Mutations in a minibinder against a Deinococcaceae MarR-family regulator

The target was a MarR-family DNA-binding transcriptional regulator from Deinococcaceae, or possibly one domain of it, with the sequence: MDTPTLLERIRADWQRTEPALDPSPMLTFITLQRAAGVLGDAVEATALPVGLNHSSRDVLFTLHRSAGPDGLPASELANLLAVSPASVTGRVDRLEARGWVTRTLDPEDRRSWRIALTDAGRALVREHLPTHLAHERALLAVLNEAEVRQLETLLLRLIRGAEG

The starting design was a 64-residue minibinder: MDKEFYVNEFLYFHPSAKSQFKESGGKYFELIKDNFIDFLWNNYDLSDEEVDELADYFYEYLSR

This is the structural model for those sequences.
Amino acid sequence: MDTPTLLERIRADWQRTEPALDPSPMLTFITLQRAAGVLGDAVEATALPVGLNHSSRDVLFTLHRSAGPDGLPASELANLLAVSPASVTGRVDRLEARGWVTRTLDPEDRRSWRIALTDAGRALVREHLPTHLAHERALLAVLNEAEVRQLETLLLRLIRGAEG
Amino acid sequence: MDKEFYVNEFLYFHPSAKSQFKESGGKYFELIKDNFIDFLWNNYDLSDEEVDELADYFYEYLSR
Repeated sequence: MDTPTLLERIRADWQRTEPALDPSPMLTFITLQRAAGVLGDAVEATALPVGLNHSSRDVLFTLHRSAGPDGLPASELANLLAVSPASVTGRVDRLEARGWVTRTLDPEDRRSWRIALTDAGRALVREHLPTHLAHERALLAVLNEAEVRQLETLLLRLIRGAEG
Repeated sequence: MDKEFYVNEFLYFHPSAKSQFKESGGKYFELIKDNFIDFLWNNYDLSDEEVDELADYFYEYLSR
């Protein structure tokens, strides 16, 4: 069932069950969640053939963007990704097995690890990044530039209000 | 533990994951499974044993 059909069904069911209530705020949040899921999966689809999923891509892009030549502490990587330490450990284990990252003991704190891109990992990011951005641009192309800017503005306004 | 609950929670946030699995003939299963495991570690306080059990179940579920 496509999303517009689903939303029409949900609205109709609420109108029947609770006719005095306006379900519009609920439908808005359902739409937001569906957009995040559907578009997120669409972004991932071009990465799967090159052996990347969103969790591995996020680590590689974060290291490429934010790390110096010595990498990042694992704790800083977890903070930048907004994920749990177990998730970071699991992601790094898998990426190290593929030869895209390394981990070394931090020379300033031998009880912590630093995570860095290998030459192969850096090359993969540089090779894939143009394809990734072109695909994201294509997904956004149903909106014009002003609509994209307005969408970003409205989402940030909602997020700021909830984070307070 | 209710294994189907965890898979359905993941698929709520990743509505195309099952079709990506089936249309590829299972080619991308390991990558989709890694995302599922990552989802579990970020959203629930599960043991390594429970996560492994759910990961094995995930394949059975997607293959139905």

The site ran from target Gln33 past the acidic Asp41 and Glu44 to a nonpolar patch at Leu48 and Pro49 and the polar stretch from Asn53 to Ser55. It also included target Val83 to Arg94, a region bearing serines and arginines. The binder met this surface with three helices and a loop. All structures were modeled, and the effects on binding were estimated from them without any experimental test. Each round began from the working design, the best obtained up to that point.

In round 1, N35W left predicted affinity about the same. Binder Asn35, in helix 3, had hydrogen-bonded to target Glu44 and His54 and packed against Asn53 and His54. Tryptophan kept only the His54 packing, and binder Gln20 lost its hydrogen bond to the target Asp41 backbone. The original bonds apparently added little net benefit, and the starting design was retained.

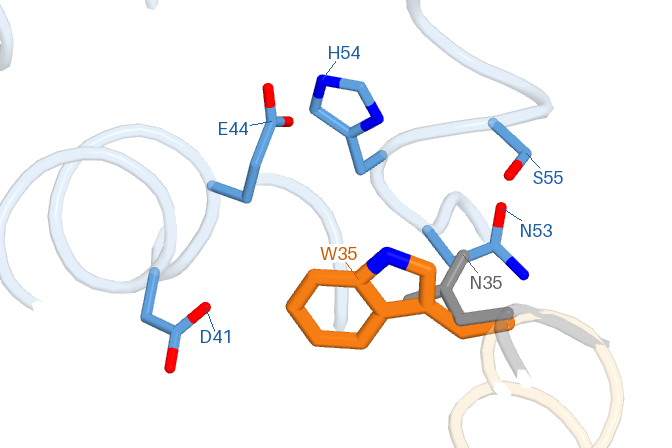
N35W near target Glu44, Asn53 and His54, with the old side chain gray, the new one orange and target residues blue. In every panel, a dashed line is a polar contact in that particular model; the discussion ignores those that don't recur across predictions.

Round 2 tested E9R, which made no appreciable difference to predicted binding and was not kept. Neither side chain at this helix 1 position made steady contact with the target, which probably explains why the charge reversal was tolerated.

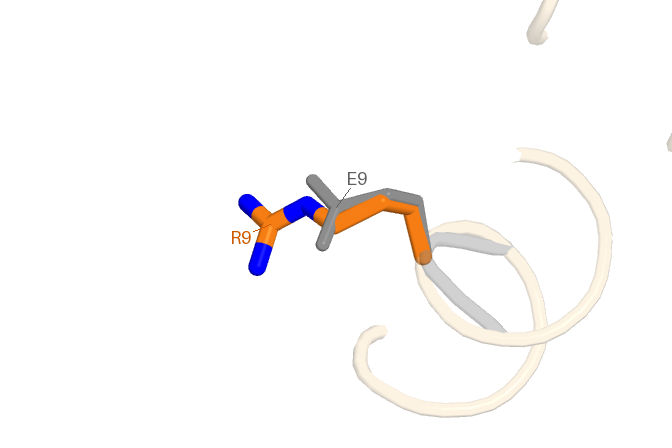
E9R, with no target residue close enough to be drawn.

With N42E in round 3, predicted affinity was essentially unchanged. Binder Asn42, in helix 3, had packed against target Val83 and hydrogen-bonded to Ser84 and Ser87, and glutamate preserved all but the bond to the Ser84 side chain. Binder Asp38 traded target Ser87 for Ser55 and Arg94, while binder Trp41 lost its contacts with target Ser84 and Ala86. Gains and losses may have balanced, and asparagine stayed.

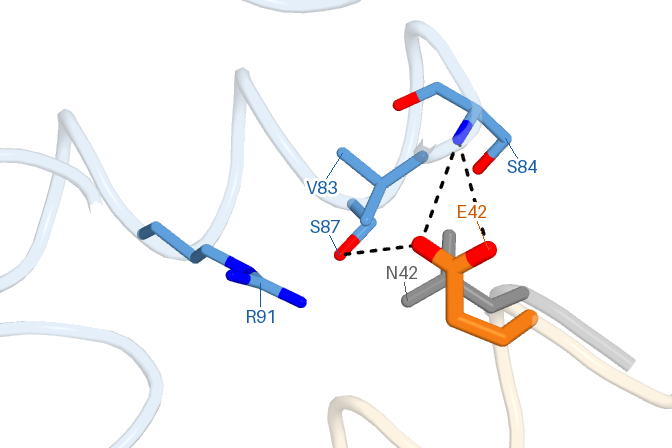
N42E beside target Val83, Ser84 and Ser87.

In round 4, L31D was predicted to diminish binding and was discarded. Binder Leu31, in helix 3, had rested against target Leu48, Gly51 and Asn53, with a backbone hydrogen bond to Asn53. The variant could not be placed reliably, but a short, charged side chain plausibly suited this partly nonpolar surface poorly.

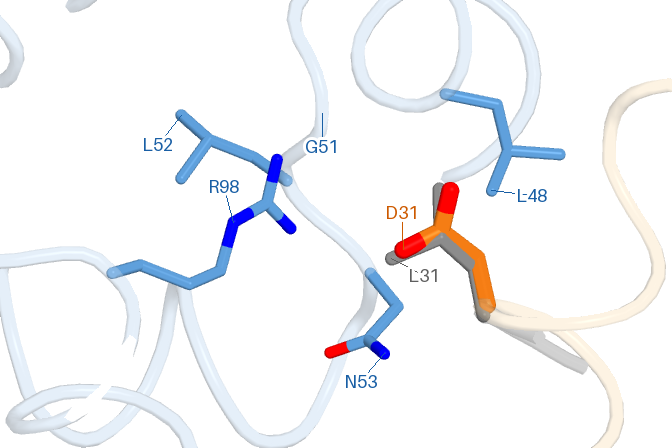
L31D among target Leu48, Gly51, Leu52 and Asn53.

Round 5 introduced Q20W, and predicted affinity increased. Binder Gln20, in helix 2, had hydrogen-bonded to the backbone of target Asp41 and touched Leu48. Tryptophan gave up that bond but lay across target Asp41, Glu44, Ala45 and Leu48, suggesting that broad coverage of this helix face was worth more. The mutation entered the working design.

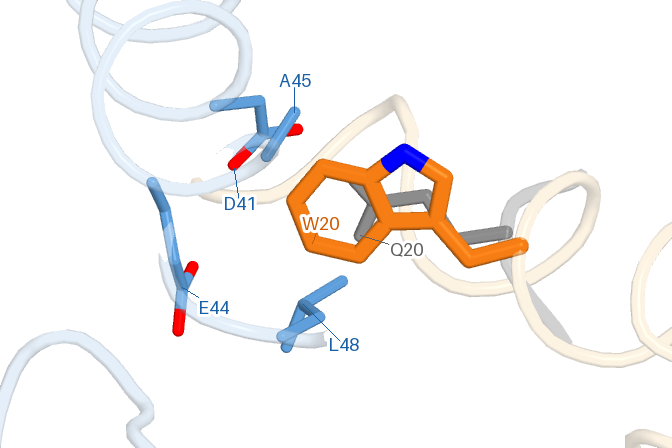
Q20W with target Asp41, Glu44, Ala45 and Leu48.

S16N, in round 6, decreased predicted affinity and was dropped. Binder Ser16, in helix 2, had hydrogen-bonded to target Asp41 through both backbone and side chain. Asparagine kept the backbone bond and the packing, so the likely cost was losing the side-chain bond with no new contact in exchange.

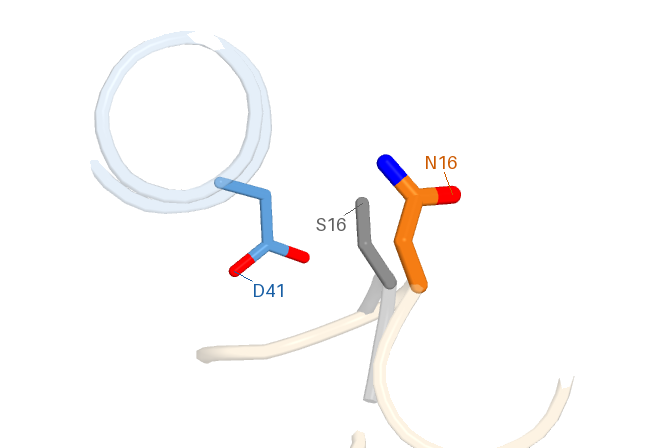
S16N next to target Asp41.

Round 7 combined F13L, H14M, D38N and W41S, and predicted affinity decreased sharply. Binder Phe13 had packed against target Gln33, and binder His14 had hydrogen-bonded to target Asp41. In helix 3, Asp38 had formed a salt bridge with target Arg91, and Trp41 had covered target Ala86 and Ser87. No dependable binding arrangement emerged, and the set was rejected without any one mutation being identifiable as the cause.

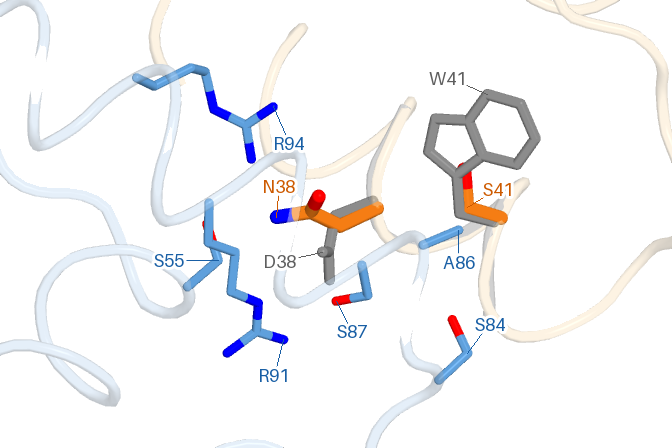
D38N and W41S, laid onto the earlier design's pose, near target Ala86, Ser87 and Arg91.

In round 8, A17T, L31Y, D34T and D38Y together were predicted to diminish binding greatly. Binder Ala17 had only grazed target Asp41, but binder Leu31 had fitted against target Leu48 and the following loop. Binder Asp34 and Asp38 had paired with target Arg94 and Arg91, respectively. Removing those charges while adding bulky rings may have disrupted the fit of helix 3, although the variant's placement was uncertain. None of these mutations was kept.

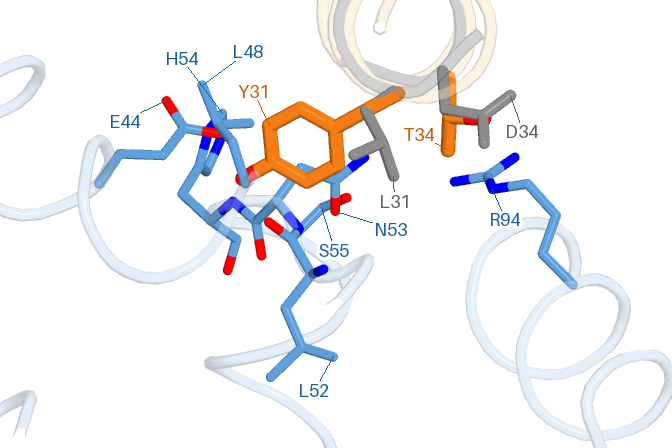
L31Y and D34T, laid onto the earlier design's pose, near target Leu48, Asn53 and Arg94.

Round 9 tried N42T, which decreased predicted affinity. Threonine kept none of asparagine's steady contacts with target Val83, Ser84 and Ser87, and binder Asp38 lost its hydrogen bond to target Ser87. The shorter, branched side chain probably could not reach the serines as asparagine and glutamate had, and Asn42 remained in the binder.

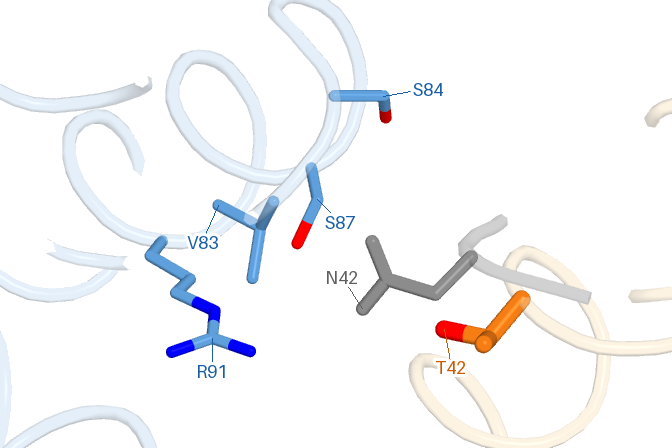
N42T with target Val83, Ser84 and Ser87.

H14K, W20N, Y28W and D38W, made together in round 10, brought a large decrease in predicted affinity and were set aside. They replaced the histidine bonded to target Asp41, the tryptophan spanning that target helix, the tyrosine against target Leu48 and Pro49, and the aspartate paired with target Arg91. The modeled complex was too uncertain to show new contacts, and the individual effects could not be separated.

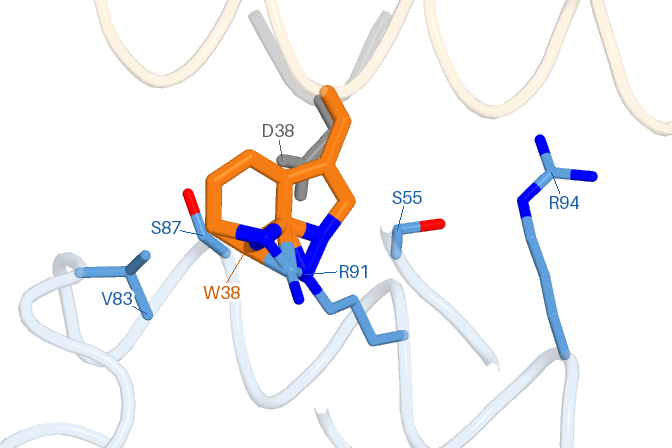
D38W near target Ser55, Ser87 and Arg91.

In round 11, N42Y was predicted to diminish binding and was not adopted. Like threonine, tyrosine made no steady target contact. Binder Asn35, Asp38 and Trp41 also lost hydrogen bonds to target Ser55, Ser87 and Ser84, respectively, although Asp38 gained one to Ser55. The ring was perhaps too large for this polar network.

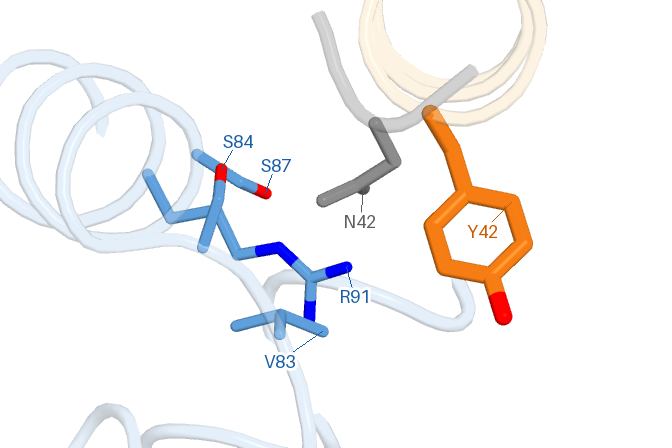
N42Y alongside target Val83, Ser84 and Ser87.

With P15G in round 12, predicted affinity decreased. Pro15, in the binder loop, had packed against target Gly37 and Val38, whereas glycine made a backbone hydrogen bond to target Asp41. Binder His14 lost its own bond to that aspartate, and binder Leu31 and Asn35 lost contacts with target Leu52 and Ser55, respectively. Proline, which likely supplied both packing and loop rigidity, was retained.

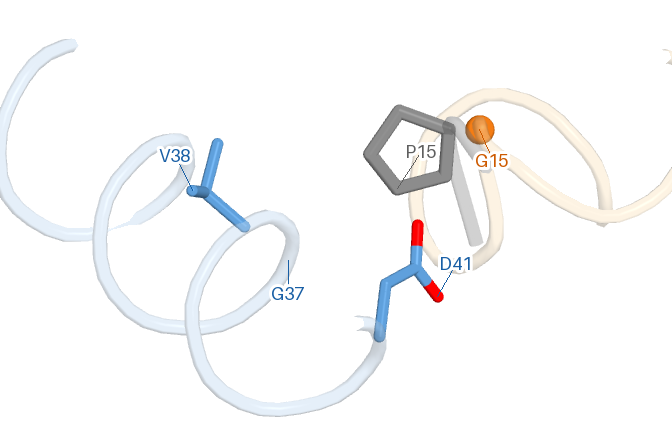
P15G beside target Gly37, Val38 and Asp41.

Round 13 tested I37E, which was predicted to boost binding. Binder Ile37, in helix 3, had made no steady target contact, while glutamate formed a salt bridge with target Arg94. The gain plausibly came from putting a negative charge at an unused position within reach of the arginine. Glu37 joined Trp20 in the working design.

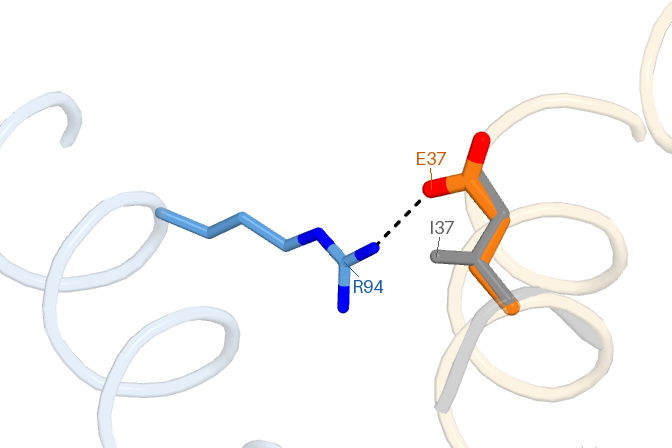
I37E with target Arg94.

In round 14, W20Y, Y28F, E37S and D38G decreased predicted affinity substantially, and the variant had no reliable placement. The aromatic swaps near target Leu48 were fairly conservative, but the others removed the acids paired with target Arg94 and Arg91, and glycine tends to destabilize helices. Any of these changes could have contributed, and all were discarded.

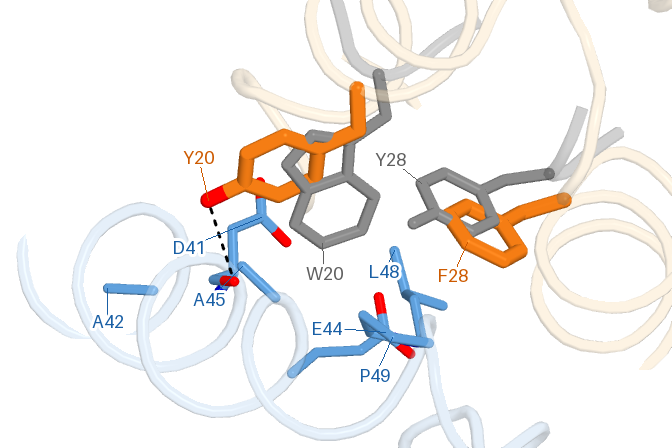
W20Y and Y28F near target Asp41, Ala45, Leu48 and Pro49.

W20K, in round 15, was predicted to diminish binding. Lysine formed salt bridges with target Asp41 and Glu44 and bonded to the Asp41 backbone, but no longer packed against Glu44 or Ala45. Elsewhere, binder Asn35 gained contacts with target Asn53 and His54, and binder Asp38 lost its packing on target Ser55. Complementary charge apparently could not replace the broad ring, so tryptophan stayed.

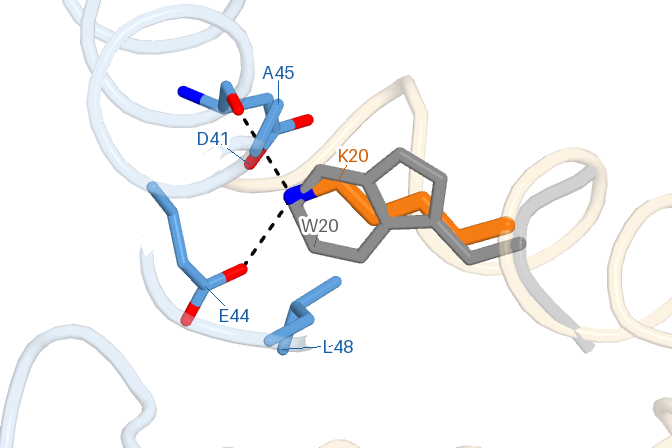
W20K with target Asp41, Glu44, Ala45 and Leu48.

Round 16 introduced N35D, and predicted affinity increased. Aspartate gave up the hydrogen bond to target Glu44, kept the one to Ser55, and added bonds to Asn53 and the backbone of His54 and Ser55. Backbone amides at the start of a helix are good partners for a carboxylate, which may explain the gain. The mutation was carried forward, although binder Trp20 lost its packing against target Glu44.

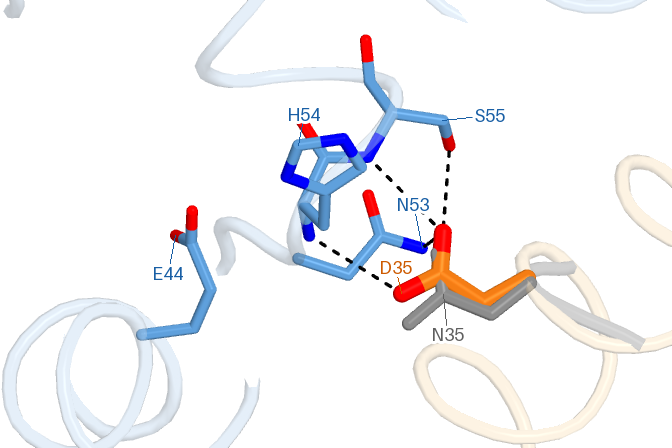
N35D among target Glu44, Asn53, His54 and Ser55.

In round 17, F13H, S16L, S19D and D34E were jointly predicted to boost binding. Binder His13 lost the packing on target Gln33 and only brushed Gly37 and Asp41, while position 19 still had no steady contact. Binder Leu16 lacked serine's side-chain bond to target Asp41 but kept the backbone bond and extended its packing to Ala42. Binder Glu34 stayed against target Arg94, exchanging the salt bridge for a hydrogen bond to Asn53.

Nearby, binder Tyr12 gained a hydrogen bond to target Gln33, binder His14 gained packing on target Asp41, and binder Asp35 lost its bond to target Asn53. All four mutations entered the working design, though none could be credited alone.

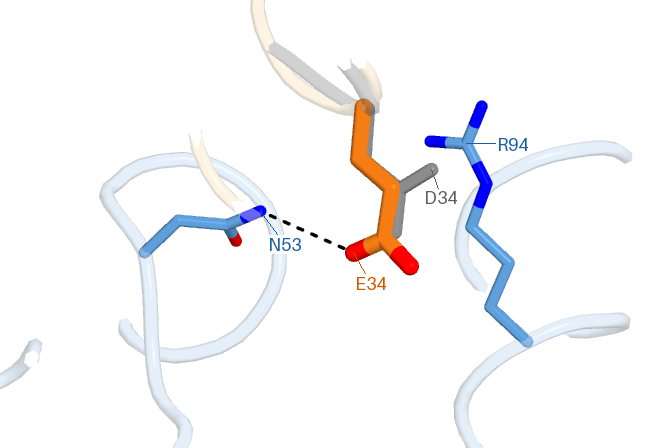
D34E with target Asn53 and Arg94.

Round 18 combined Y28R, E34A, D35L and E37R, and predicted affinity decreased steeply. The set removed the tyrosine against target Leu48 and Pro49 and the acids engaging target Asn53, His54, Ser55 and Arg94. Repulsion between binder Arg37 and target Arg94 may have added to the loss, but no trustworthy arrangement was available to check this. The working design stood.

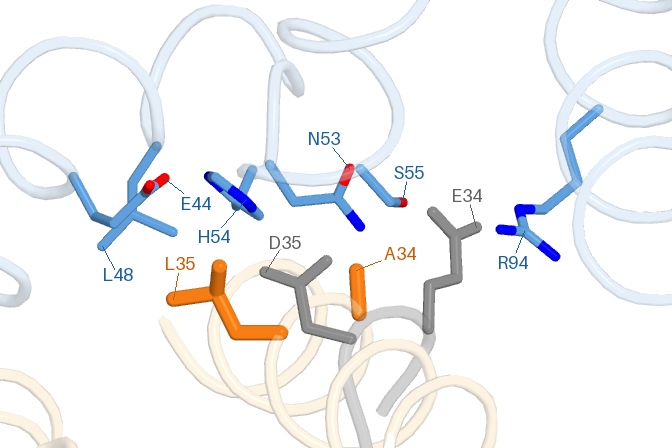
D35L and E34A near target Asn53, His54, Ser55 and Arg94.

In round 19, W41S left predicted affinity roughly level and was not adopted. Serine kept the backbone bond to target Ser84 and the packing on Ala86 and Ser87, but did not reach Gly90 or Arg94. The salt bridge to target Arg94 passed from binder Glu37 to Glu34, which lost its backbone bond there, and binder Asp38 gained packing on target Arg91. The large ring thus seemed dispensable in this setting.

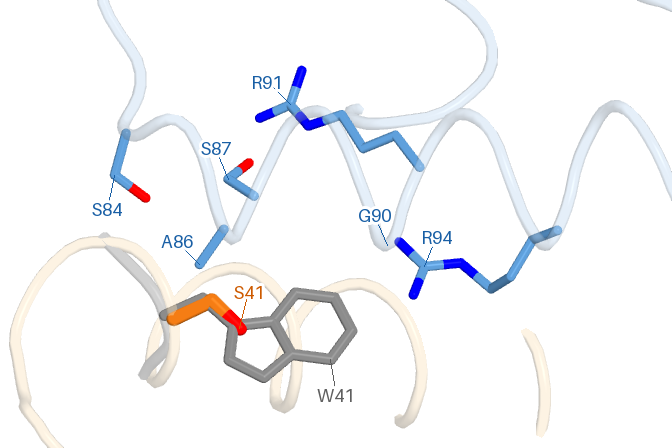
W41S beside target Ser84, Ala86, Ser87 and Arg94.

The best design overall came from round 17 and carried F13H, S16L, S19D, Q20W, D34E, N35D and I37E. Its predicted affinity was far above that of the start, and its interface was modeled with confidence. Its sequence was: MDKEFYVNEFLYHHPLAKDWFKESGGKYFELIKEDFEDFLWNNYDLSDEEVDELADYFYEYLSR

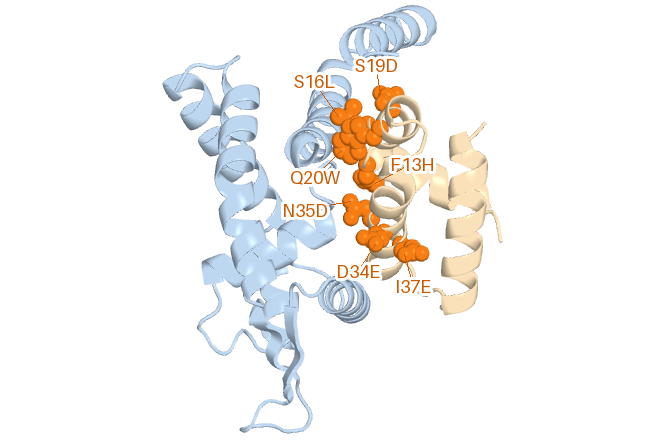
The final complex, with the target pale blue, the binder pale orange and side chains that differ from the start as orange spheres.

Against this target, the predictions favored broad packing along the helix bearing Asp41 and Leu48, together with an acidic face on binder helix 3. Single mutations supported tryptophan at binder position 20, aspartate at 35 for the backbone of target His54 and Ser55, and glutamate at 37 for target Arg94. They also favored keeping binder Pro15, Leu31, and either asparagine or glutamate at 42 to reach target Ser84 and Ser87. Binder His14, Tyr28 and Asp38 held persistent contacts but were changed only in groups, and Leu16 and Glu34 arrived in a group, so their individual value was less certain.

The predictions disfavored glycine at binder position 15, asparagine at 16, lysine in place of Trp20, aspartate at 31, and threonine or tyrosine at 42. Every combination that stripped acids from helix 3 fared far worse, whereas arginine at position 9 and serine at 41 were each tolerated alone.